Target, a SpoVT-AbrB domain-containing protein from Oceanobacillus: MIFLKKVRASDKSGIINLPKKERTKFGFEPGTLLEIHLKGKEIWIYHSGLDDKKNQRYVSTKGSITIPAEFRRLLGITEPTPLSLYVDIEKEAFILKKD

Starting antibody Fv, with heavy (HC) and light (LC) chains each numbered sequentially: VH: QVQLVQSGAEVKKPGSSVKVSCKASGYKLIEAALHWVRQAPGQGLEWIGYIVPVFGTTEYNQKFKDKATITADESTNTAYMELSSLRSEDTAVYYCARLGPRFQYWGQGTLVTVSS VL: DIQMTQSPSTLSASVGDRVTITCSASSSVDVLHWYQQKPGKAPKLLIYTDNKLQSGVPARFSGSGSGTEFTLTISSLQPDDFATYYCHQREVPPFTFGQGTKVEVK

Structure prediction before any mutation:
């Protein structure tokens, strides 16, 4: 797990921008359906289509993704909440943690 | 299993248009972007553009922006590419493709022949 | 636009030869793919994300490089490997291919 940068979810929608270099390496092009998984206090973002999952979100035309409102509520994430963004190269995943 | 099945070969006169279809099965078209690529006889591959069906947005190679129109119909799980004002240099095999880094699916190709 | 230039354009080789194909990008790219194409067939992905081998592709194929210079190597050419090879970037639209390298029987 490698630290990339600090981020914040956008106000009303819970949007996180995925850095272009890493999303390109993982093949997260616009319109890609990703799975978002809450694992403990970590939010994992990876390719959909491995298993039947409940929390799938599209990569936007700008390379962003929406964090499920349920996960934001469970972790107490609002716009001013600072988050740390990580990647796992082997699993081709983005990971969000609260600071 | 994922498949992309394209419409059959077309022979067209210069100045006319053609609409190539690409029907997806084994996945919903809205799950990923769909690309169009062409290959003129004896030539290399050229990217034409893509559609992001869930958003209805398109992006084109500037070379083809006035030539190609890419659309998708979610209800039939089918994408289309229309080529307008055909010229002899538009003679090529046209492919639709879902281009993930690990999972790629290509249509069988559609030969469009433009002859005077 | 990012121009992808392959070298050589045509290569004559014998079974057992080590074959090296290069791809130069006009500006740096982080992700490069390699395709094999045989006449009358759609392209087939060989190498994705610079050096990762697609499932079912023989281990004699390898990819290397970064930035502006990338290499596809076939360690010991087999009869099935006579084909045309393309590099491809899908990072910056337009998503460009190299012009192709035809590997043919010497």
């Amino acid at each position: 797990m490698i630290f990339l940068k600090k981020v914040r979810a956008s106000d009303k929608s819970g949007i996180i921008n995925l850095p272009k270099k890493e999303r390109t390496k993982f093949g997260f092009e616009p319109g890609t359906l990703l799975e978002i998984h809450l694992k403990g206090k970590e939010i994992w973002i990876y390719h959909s289509g491995l298993d039947d999952k409940k929390n799938q979100r599209y990569v936007s035309t700008k390379g962003s993704i929406t964090i499920p409102a349920e996960f934001r509520r469970l972790l107490g994430i609002t716009e001013p909440t600072p988050l740390s963004l990580y990647v796992d190269i082997e699993k081709e995943a983005f990971i969000l943690k609260k600071d | 299993q994922v498949q992309l099945v394209q419409s059959g070969a077309e022979v067209k006169k210069p100045g006319s248009s053609v609409k190539v279809s690409c029907k997806a099965s084994g996945y919903k078209l809205i799950e990923a972007a769909l690309h169009w690529v062409r290959q003129a006889p004896g030539q290399g591959l050229e990217w034409i553009g893509y559609i992001v069906p869930v958003f209805g947005t398109t992006e084109y190679n500037q070379k083809f922006k006035d030539k190609a129109t890419i659309t998708a119909d979610e209800s039939t799980n089918t994408a289309y590419m229309e080529l307008s004002s055909l010229r002899s240099e538009d003679t090529a095999v046209y492919y639709c493709a879902r281009l993930g880094p690990r999972f790629q699916y290509w249509g069988q190709g559609t030969l469009v022949t433009v002859s005077s | 636009d990012i121009q992808m230039t392959q070298s050589p354009s045509t290569l004559s080789a014998s079974v057992g030869d080590r074959v090296t194909i290069t791809c130069s990008a006009s500006s740096s790219v982080d992700v490069l793919h390699w395709y094999q194409q045989k006449p009358g067939k759609a392209p087939k992905l060989l190498i994705y994300t610079d050096n990762k081998l697609q499932s079912g592709v023989p281990a004699r194929f390898s990819g290397s490089g970064s930035g502006t210079e990338f290499t596809l190597t076939i360690s010991s050419l087999q009869p099935d490997d006579f084909a045309t090879y393309y590099c491809h970037q899908r990072e910056v639209p337009p998503f460009t291919f190299g012009q192709g390298t035809k590997v043919e029987v010497k």

Nothing here is measured; every structure and outcome is a computed prediction.

## Mutant 1

Q: The edits are F to Y at HC position 55 and F to Y at LC position 95. HC F55 rests on target V59 and S60; LC F95 has no steady contact. How should this mutant rank against the parent, the best design so far?

A: Below it in predicted binding. No reliable pose emerges, so neither added hydroxyl can be singled out.

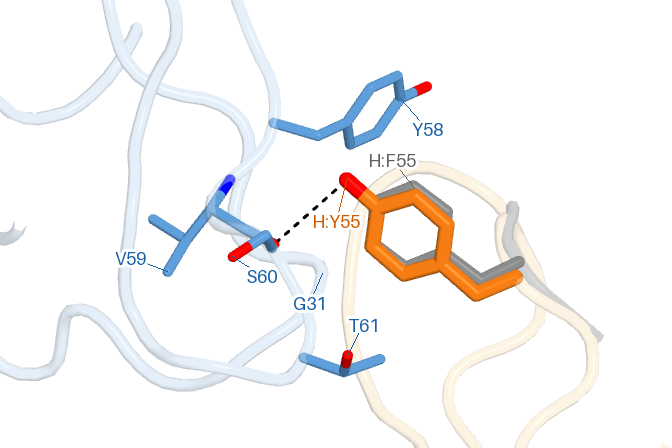
F to Y at HC position 55 near target V59 and S60, with the old side chain gray, the new orange and target residues blue. Each close-up shows one of several predicted models, with close polar atoms joined by dashes; some don't hold up in repeat predictions, and the text doesn't count them.

## Mutant 2

Q: The only edit is F to L at HC position 55, the ring on target V59 and S60. Has binding improved over the parent?

A: No, predicted binding declines sharply, and the placement is uncertain. Leucine is still hydrophobic, which suggests this surface needs the broad, flat ring.

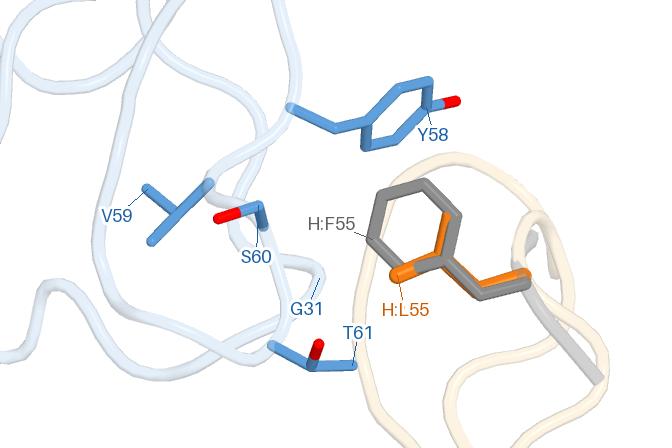
F to L at HC position 55 near target V59 and S60.

## Mutant 3

Q: HC V54 lies against target Y58, and LC E91 against target T24. Would V to W at HC position 54, with E to L at LC position 91, make the binder better?

A: Probably not; it looks far worse, with no dependable pose. Tryptophan may crowd the site, but the LC edit could equally be responsible.

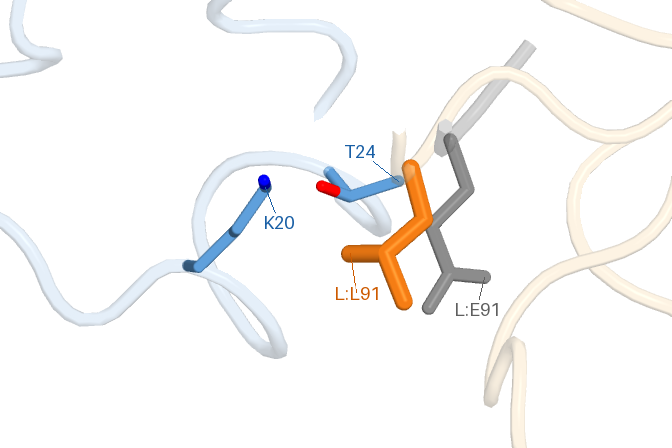
E to L at LC position 91 near target K20 and T24.

## Mutant 4

Q: The HC edits are K to R at position 28, A to P at 33 and T to E at 57; the LC edit is K to R at 52. HC K28 has no steady contact, HC A33 grazes target E29 to G31, HC T57 rests on target T61, and LC K52 salt-bridges target E92. Is the binder improved?

A: It appears so, and this becomes the parent. LC R52 lies against target I89, HC P33 also brushes target T32, HC E57 only skims target T61, and HC R28 stays free. HC V54 and F55 gain target G31, while packing on target P30 and V59 loosens. Proline may stiffen its loop, though no edit is isolated.

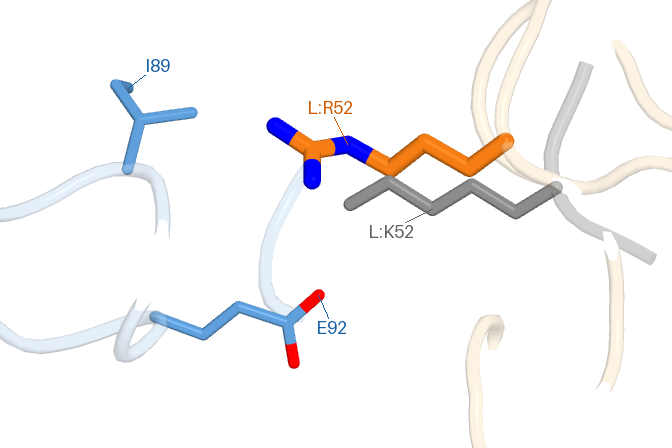
K to R at LC position 52 near target I89 and E92.

## Mutant 5

Q: HC V52 grazes target P30 and G31, and LC D30 rests on target K21. Can V to N at HC position 52, with D to E at LC position 30, be regarded as beneficial?

A: No, the pair is predicted to be detrimental. HC N52 remains peripheral, and LC E30 only skims target K21. A polar amide may suit the proline-glycine surface poorly, or the longer acid may fit less well.

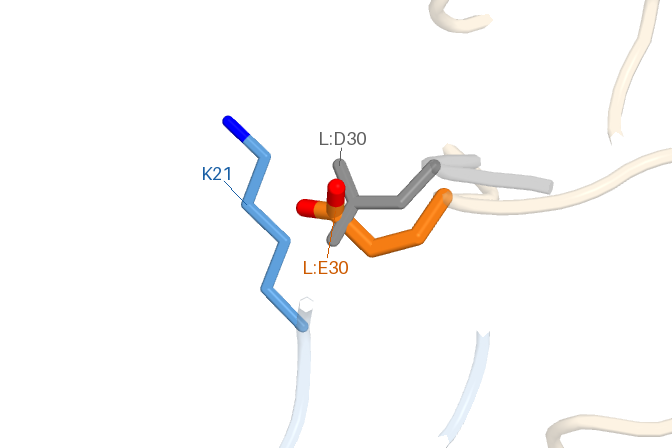
D to E at LC position 30 near target K21.

## Mutant 6

Q: The edits are R to Y at HC position 102 and T to Q at LC position 49. HC R102 salt-bridges target E92; LC T49 lies on target K25 and hydrogen-bonds its backbone. Where should this mutant rank?

A: Below the parent in predicted binding. Both new residues hydrogen-bond target E92, HC Y102 reaches target H47, and LC Q49 retains target K25, but HC P101 loses target F26. Neutral hydrogen bonds may not repay the lost charge pair.

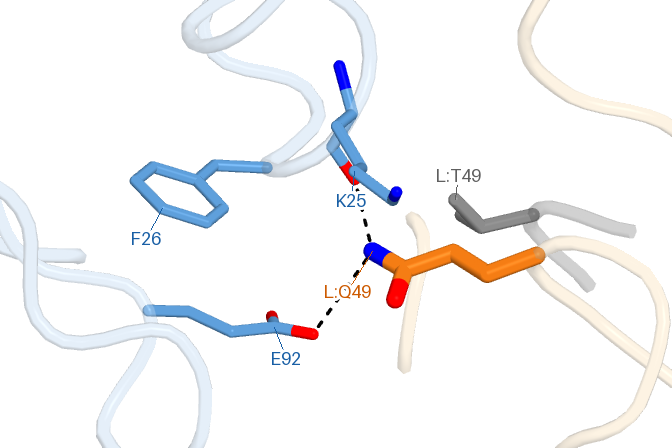
T to Q at LC position 49 near target K25 and E92.

## Mutant 7

Q: The edits are E to P at HC position 31, R to K at HC 102 and D to N at LC 30. The old residues respectively pair backbones with target L33, salt-bridge target E92 and rest on target K21. Has binding improved?

A: No, predicted binding falls steeply, leaving no trustworthy pose. Proline lacks a backbone NH and restricts the loop, so it may disrupt the pairing, though the other edits could contribute.

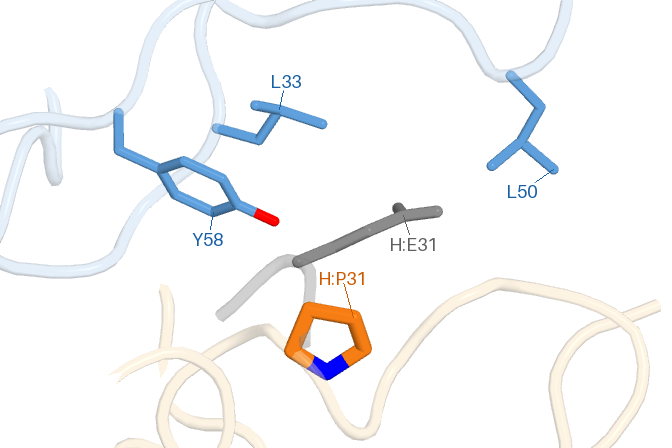
E to P at HC position 31 near target L33, with the mutant laid onto the parent's pose.

## Mutant 8

Q: HC P33 brushes target E29 to T32, and HC L99 has no steady contact. Would P to S at HC position 33, with L to H at HC 99, make the binder better?

A: Probably not; it looks worse. HC S33 hydrogen-bonds target E29 and HC H99 grazes it, while nearby packing shifts and HC V54 loses target G31. The new bond may not offset a more flexible loop.

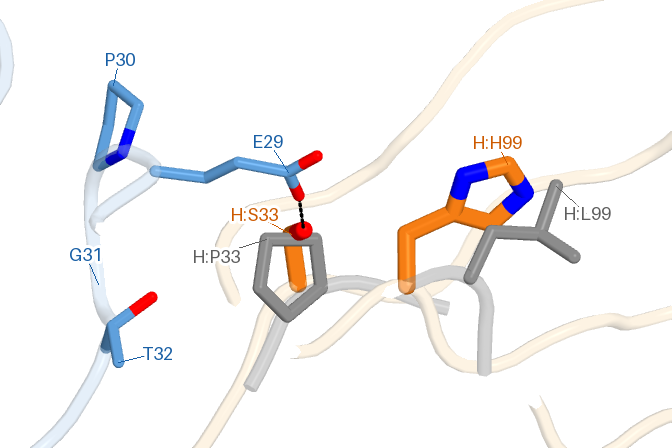
P to S at HC position 33 and L to H at HC 99 near target E29 to T32.

## Mutant 9

Q: The HC edits are V to I at position 52 and F to Y at 55. HC V52 grazes target P30 and G31; HC F55 covers target G31, S60 and T61. Is the binder improved?

A: It appears so, and this becomes the parent. HC I52 sits firmly on target P30 and G31, while HC Y55 keeps the ring contacts and hydrogen-bonds the backbone of target V59. Both plausibly help. The same tyrosine appears in mutant 1, so its different parent or accompanying edit seems to matter.

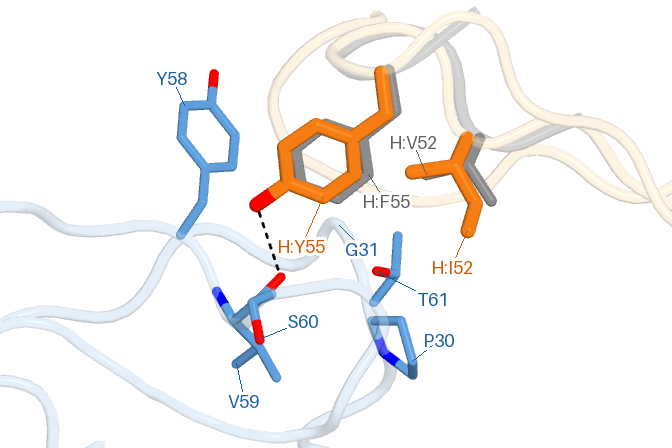
V to I at HC position 52 and F to Y at HC 55 near target P30, G31 and V59 to T61.

## Mutant 10

Q: HC Y55 covers target G31, S60 and T61 and bonds to target V59; HC F103 rests on target H47 and S48. Can Y to R at HC position 55, with F to A at HC 103, be regarded as beneficial?

A: No, it is predicted to be highly detrimental. Neither replacement holds a steady contact, and HC packing on target L33 and H47 slips elsewhere. Removing two rings probably leaves too little surface buried.

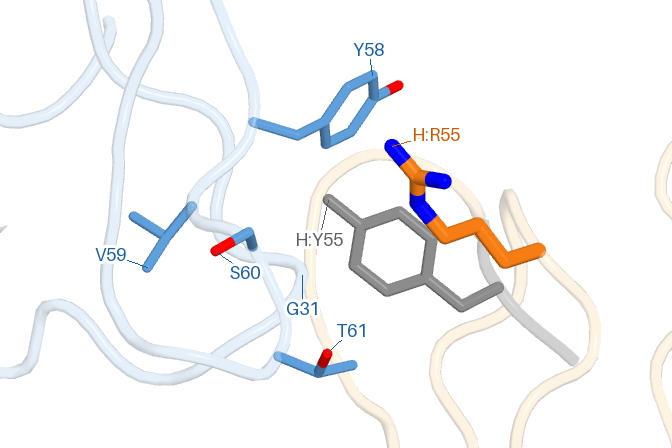
Y to R at HC position 55 near target G31 and V59 to T61.

## Mutant 11

Q: The edits are P to L at HC position 33 and R to E at LC position 52. HC P33 brushes target E29 to T32; in this parent, LC R52 lies on target I89, bonds to its backbone and salt-bridges target E92. How should this mutant rank?

A: Far below the parent in predicted binding. HC L33 presses on target E29, and LC E52 pairs with target K25 instead of its former partners. Reversing the charge near target E92 is a likely cost, as is losing the proline.

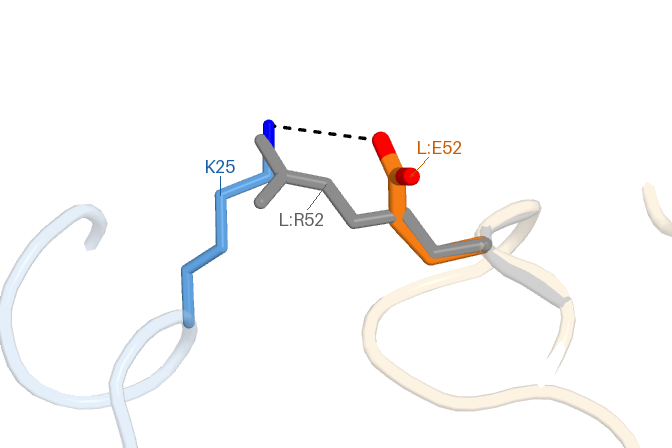
R to E at LC position 52 near target K25, with the parent laid onto the new pose.

## Mutant 12

Q: The only edit is P to S at HC position 33, which brushes target E29 to T32. Has binding improved?

A: No, predicted binding declines. HC S33 merely grazes target E29, and HC F103 loses target H47. Since its own contacts are light, proline probably serves by shaping the loop.

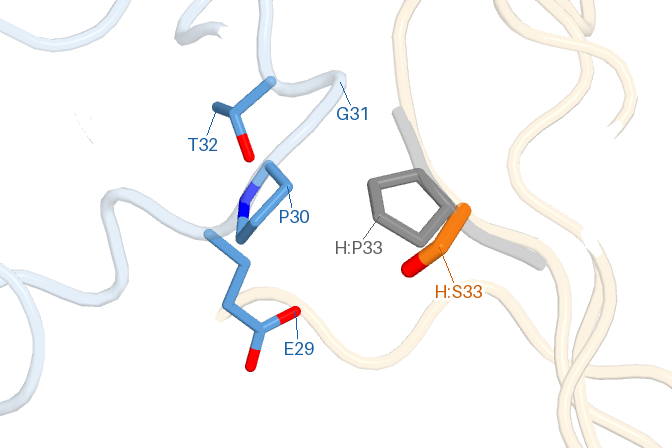
P to S at HC position 33 near target E29 to T32.

## Mutant 13

Q: The HC edits are I to L at position 52, P to L at 101 and F to W at 103; the LC edit is T to V at 49. The old residues respectively touch target P30 and G31, G27, H47 and S48, and K25. Would these edits make the binder better?

A: Probably not; it looks about unchanged, so the parent stays. HC L101 adds target F26, but HC L52 keeps only target P30, HC W103 keeps only target H47, and LC V49 cannot hydrogen-bond target K25 through its side chain. Gains and losses may cancel.

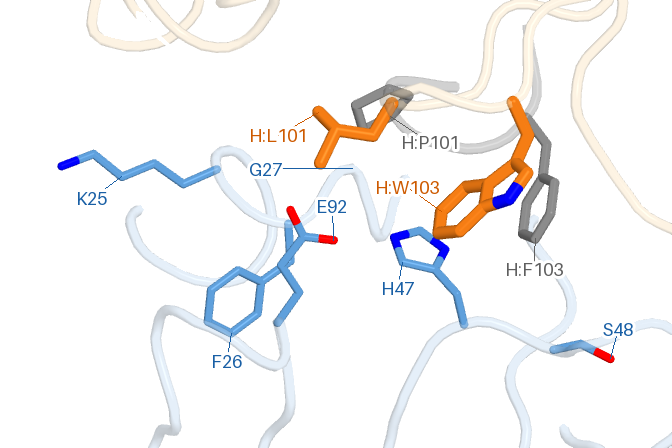
P to L at HC position 101 and F to W at HC 103 near target F26, G27, H47 and S48.

## Mutant 14

Q: The HC edits are I to L at position 52 and Y to R at 55, both in the patch around target G31. The LC edits are V to Y at 31, which lies on target T24 and K25, and R to S at 90, which salt-bridges target E29. Is the binder improved?

A: It appears not; predicted binding worsens greatly, with no reliable pose. Losing the HC ring, losing the salt bridge and crowding the target helix could each contribute.

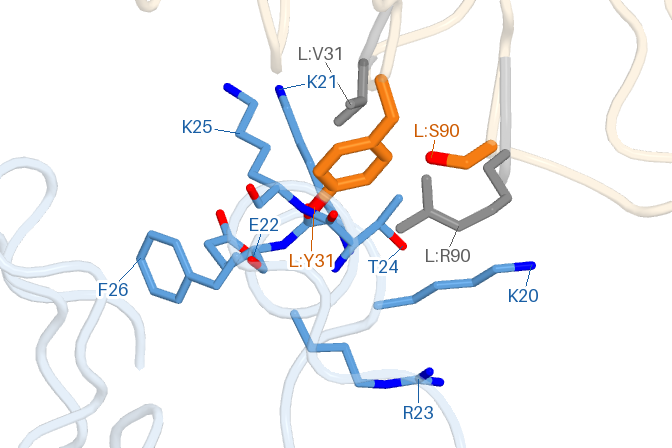
V to Y at LC position 31 and R to S at LC 90 near target K20 to F26, laid onto the parent's pose.

## Mutant 15

Q: LC R90 salt-bridges target E29. Can R to K at LC position 90, alone, be regarded as beneficial?

A: Yes, it is predicted to be beneficial and is carried forward. LC K90 keeps the same bridge, so the contacts do not explain the gain; lysine's smaller tip may simply fit better.

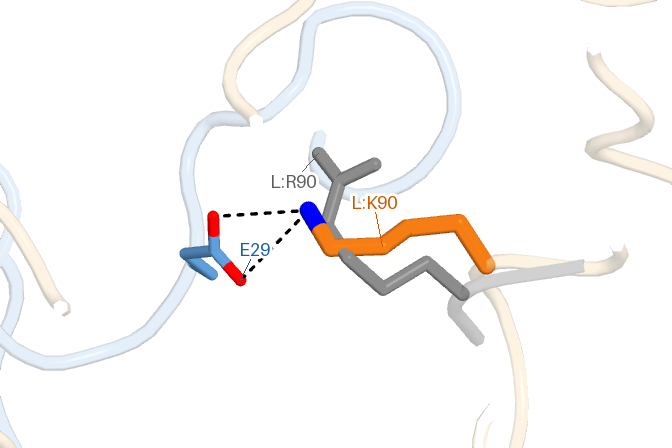
R to K at LC position 90 near target E29.

## Mutant 16

Q: The HC edits are E to K at position 31, E to L at 57 and F to I at 103. HC E31 pairs backbones with target L33, HC E57 skims target T61, and HC F103 rests on target H47 and S48. Where should this mutant rank?

A: Above the parent in predicted binding, and all three edits stay. HC K31 keeps the pairing, lies on target L33, hydrogen-bonds the backbones of target G49, L50 and D51, and salt-bridges target D52. HC L57 remains peripheral, HC I103 keeps target H47, and LC contacts with target T24 and E92 thin out. A positive charge suits this acidic loop, making lysine the likeliest contributor, though it is not isolated.

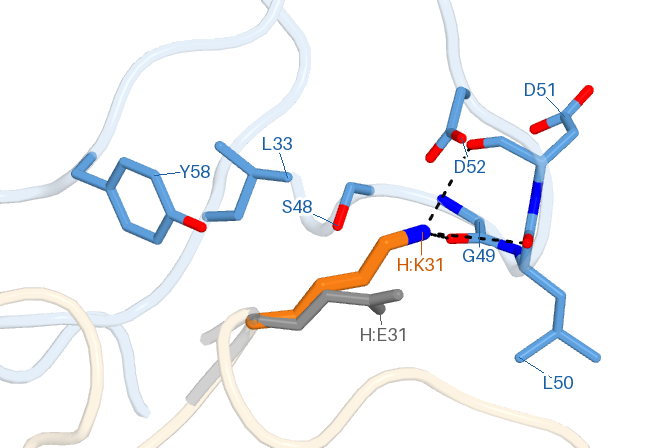
E to K at HC position 31 near target L33 and G49 to D52.

## What the target wants

Mutant 16 is the best overall, predicted to bind far better than the start, with a confidently modelled interface.

Its sequence: VH: QVQLVQSGAEVKKPGSSVKVSCKASGYRLIKAPLHWVRQAPGQGLEWIGYIIPVYGLTEYNQKFKDKATITADESTNTAYMELSSLRSEDTAVYYCARLGPRIQYWGQGTLVTVSS VL: DIQMTQSPSTLSASVGDRVTITCSASSSVDVLHWYQQKPGKAPKLLIYTDNRLQSGVPARFSGSGSGTEFTLTISSLQPDDFATYYCHQKEVPPFTFGQGTKVEVK

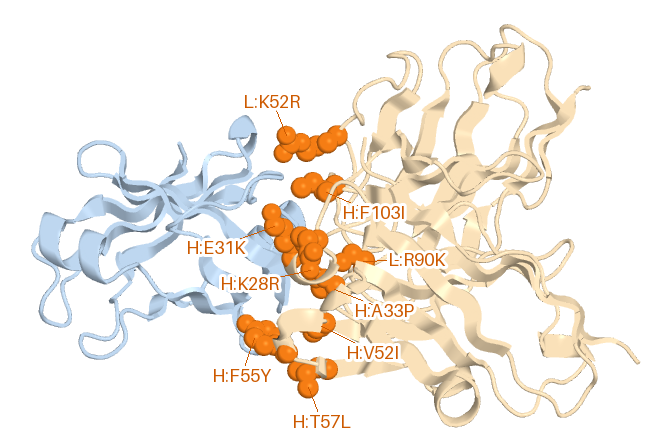
The final complex, with the target pale blue, the binder pale orange and side chains changed from the start as orange spheres.

The predictions favor positive side chains facing the target's acids: lysine at HC 31 for D52, lysine at LC 90 for E29, and arginine at HC 102 for E92. Arginine at LC 52 holds nearby target I89.

They also favor an aromatic ring at HC 55 over target G31, S60 and T61, flanked by branched hydrophobic residues at HC 52 and 54. Proline at HC 33 appears to support the loop whose positions 30 and 31 hydrogen-bond target Y58 and L33. A sizeable hydrophobic residue at HC 103 covers target H47, while compact LC D30, V31 and T49 meet the helix bearing target K21, T24 and K25.

The clearest things to avoid are leucine at HC 55 and serine at HC 33, each predicted to weaken binding alone. Combined edits also caution against arginine at HC 55, proline at HC 31, an acid at LC 52, and bulky rings at HC 54 or LC 31.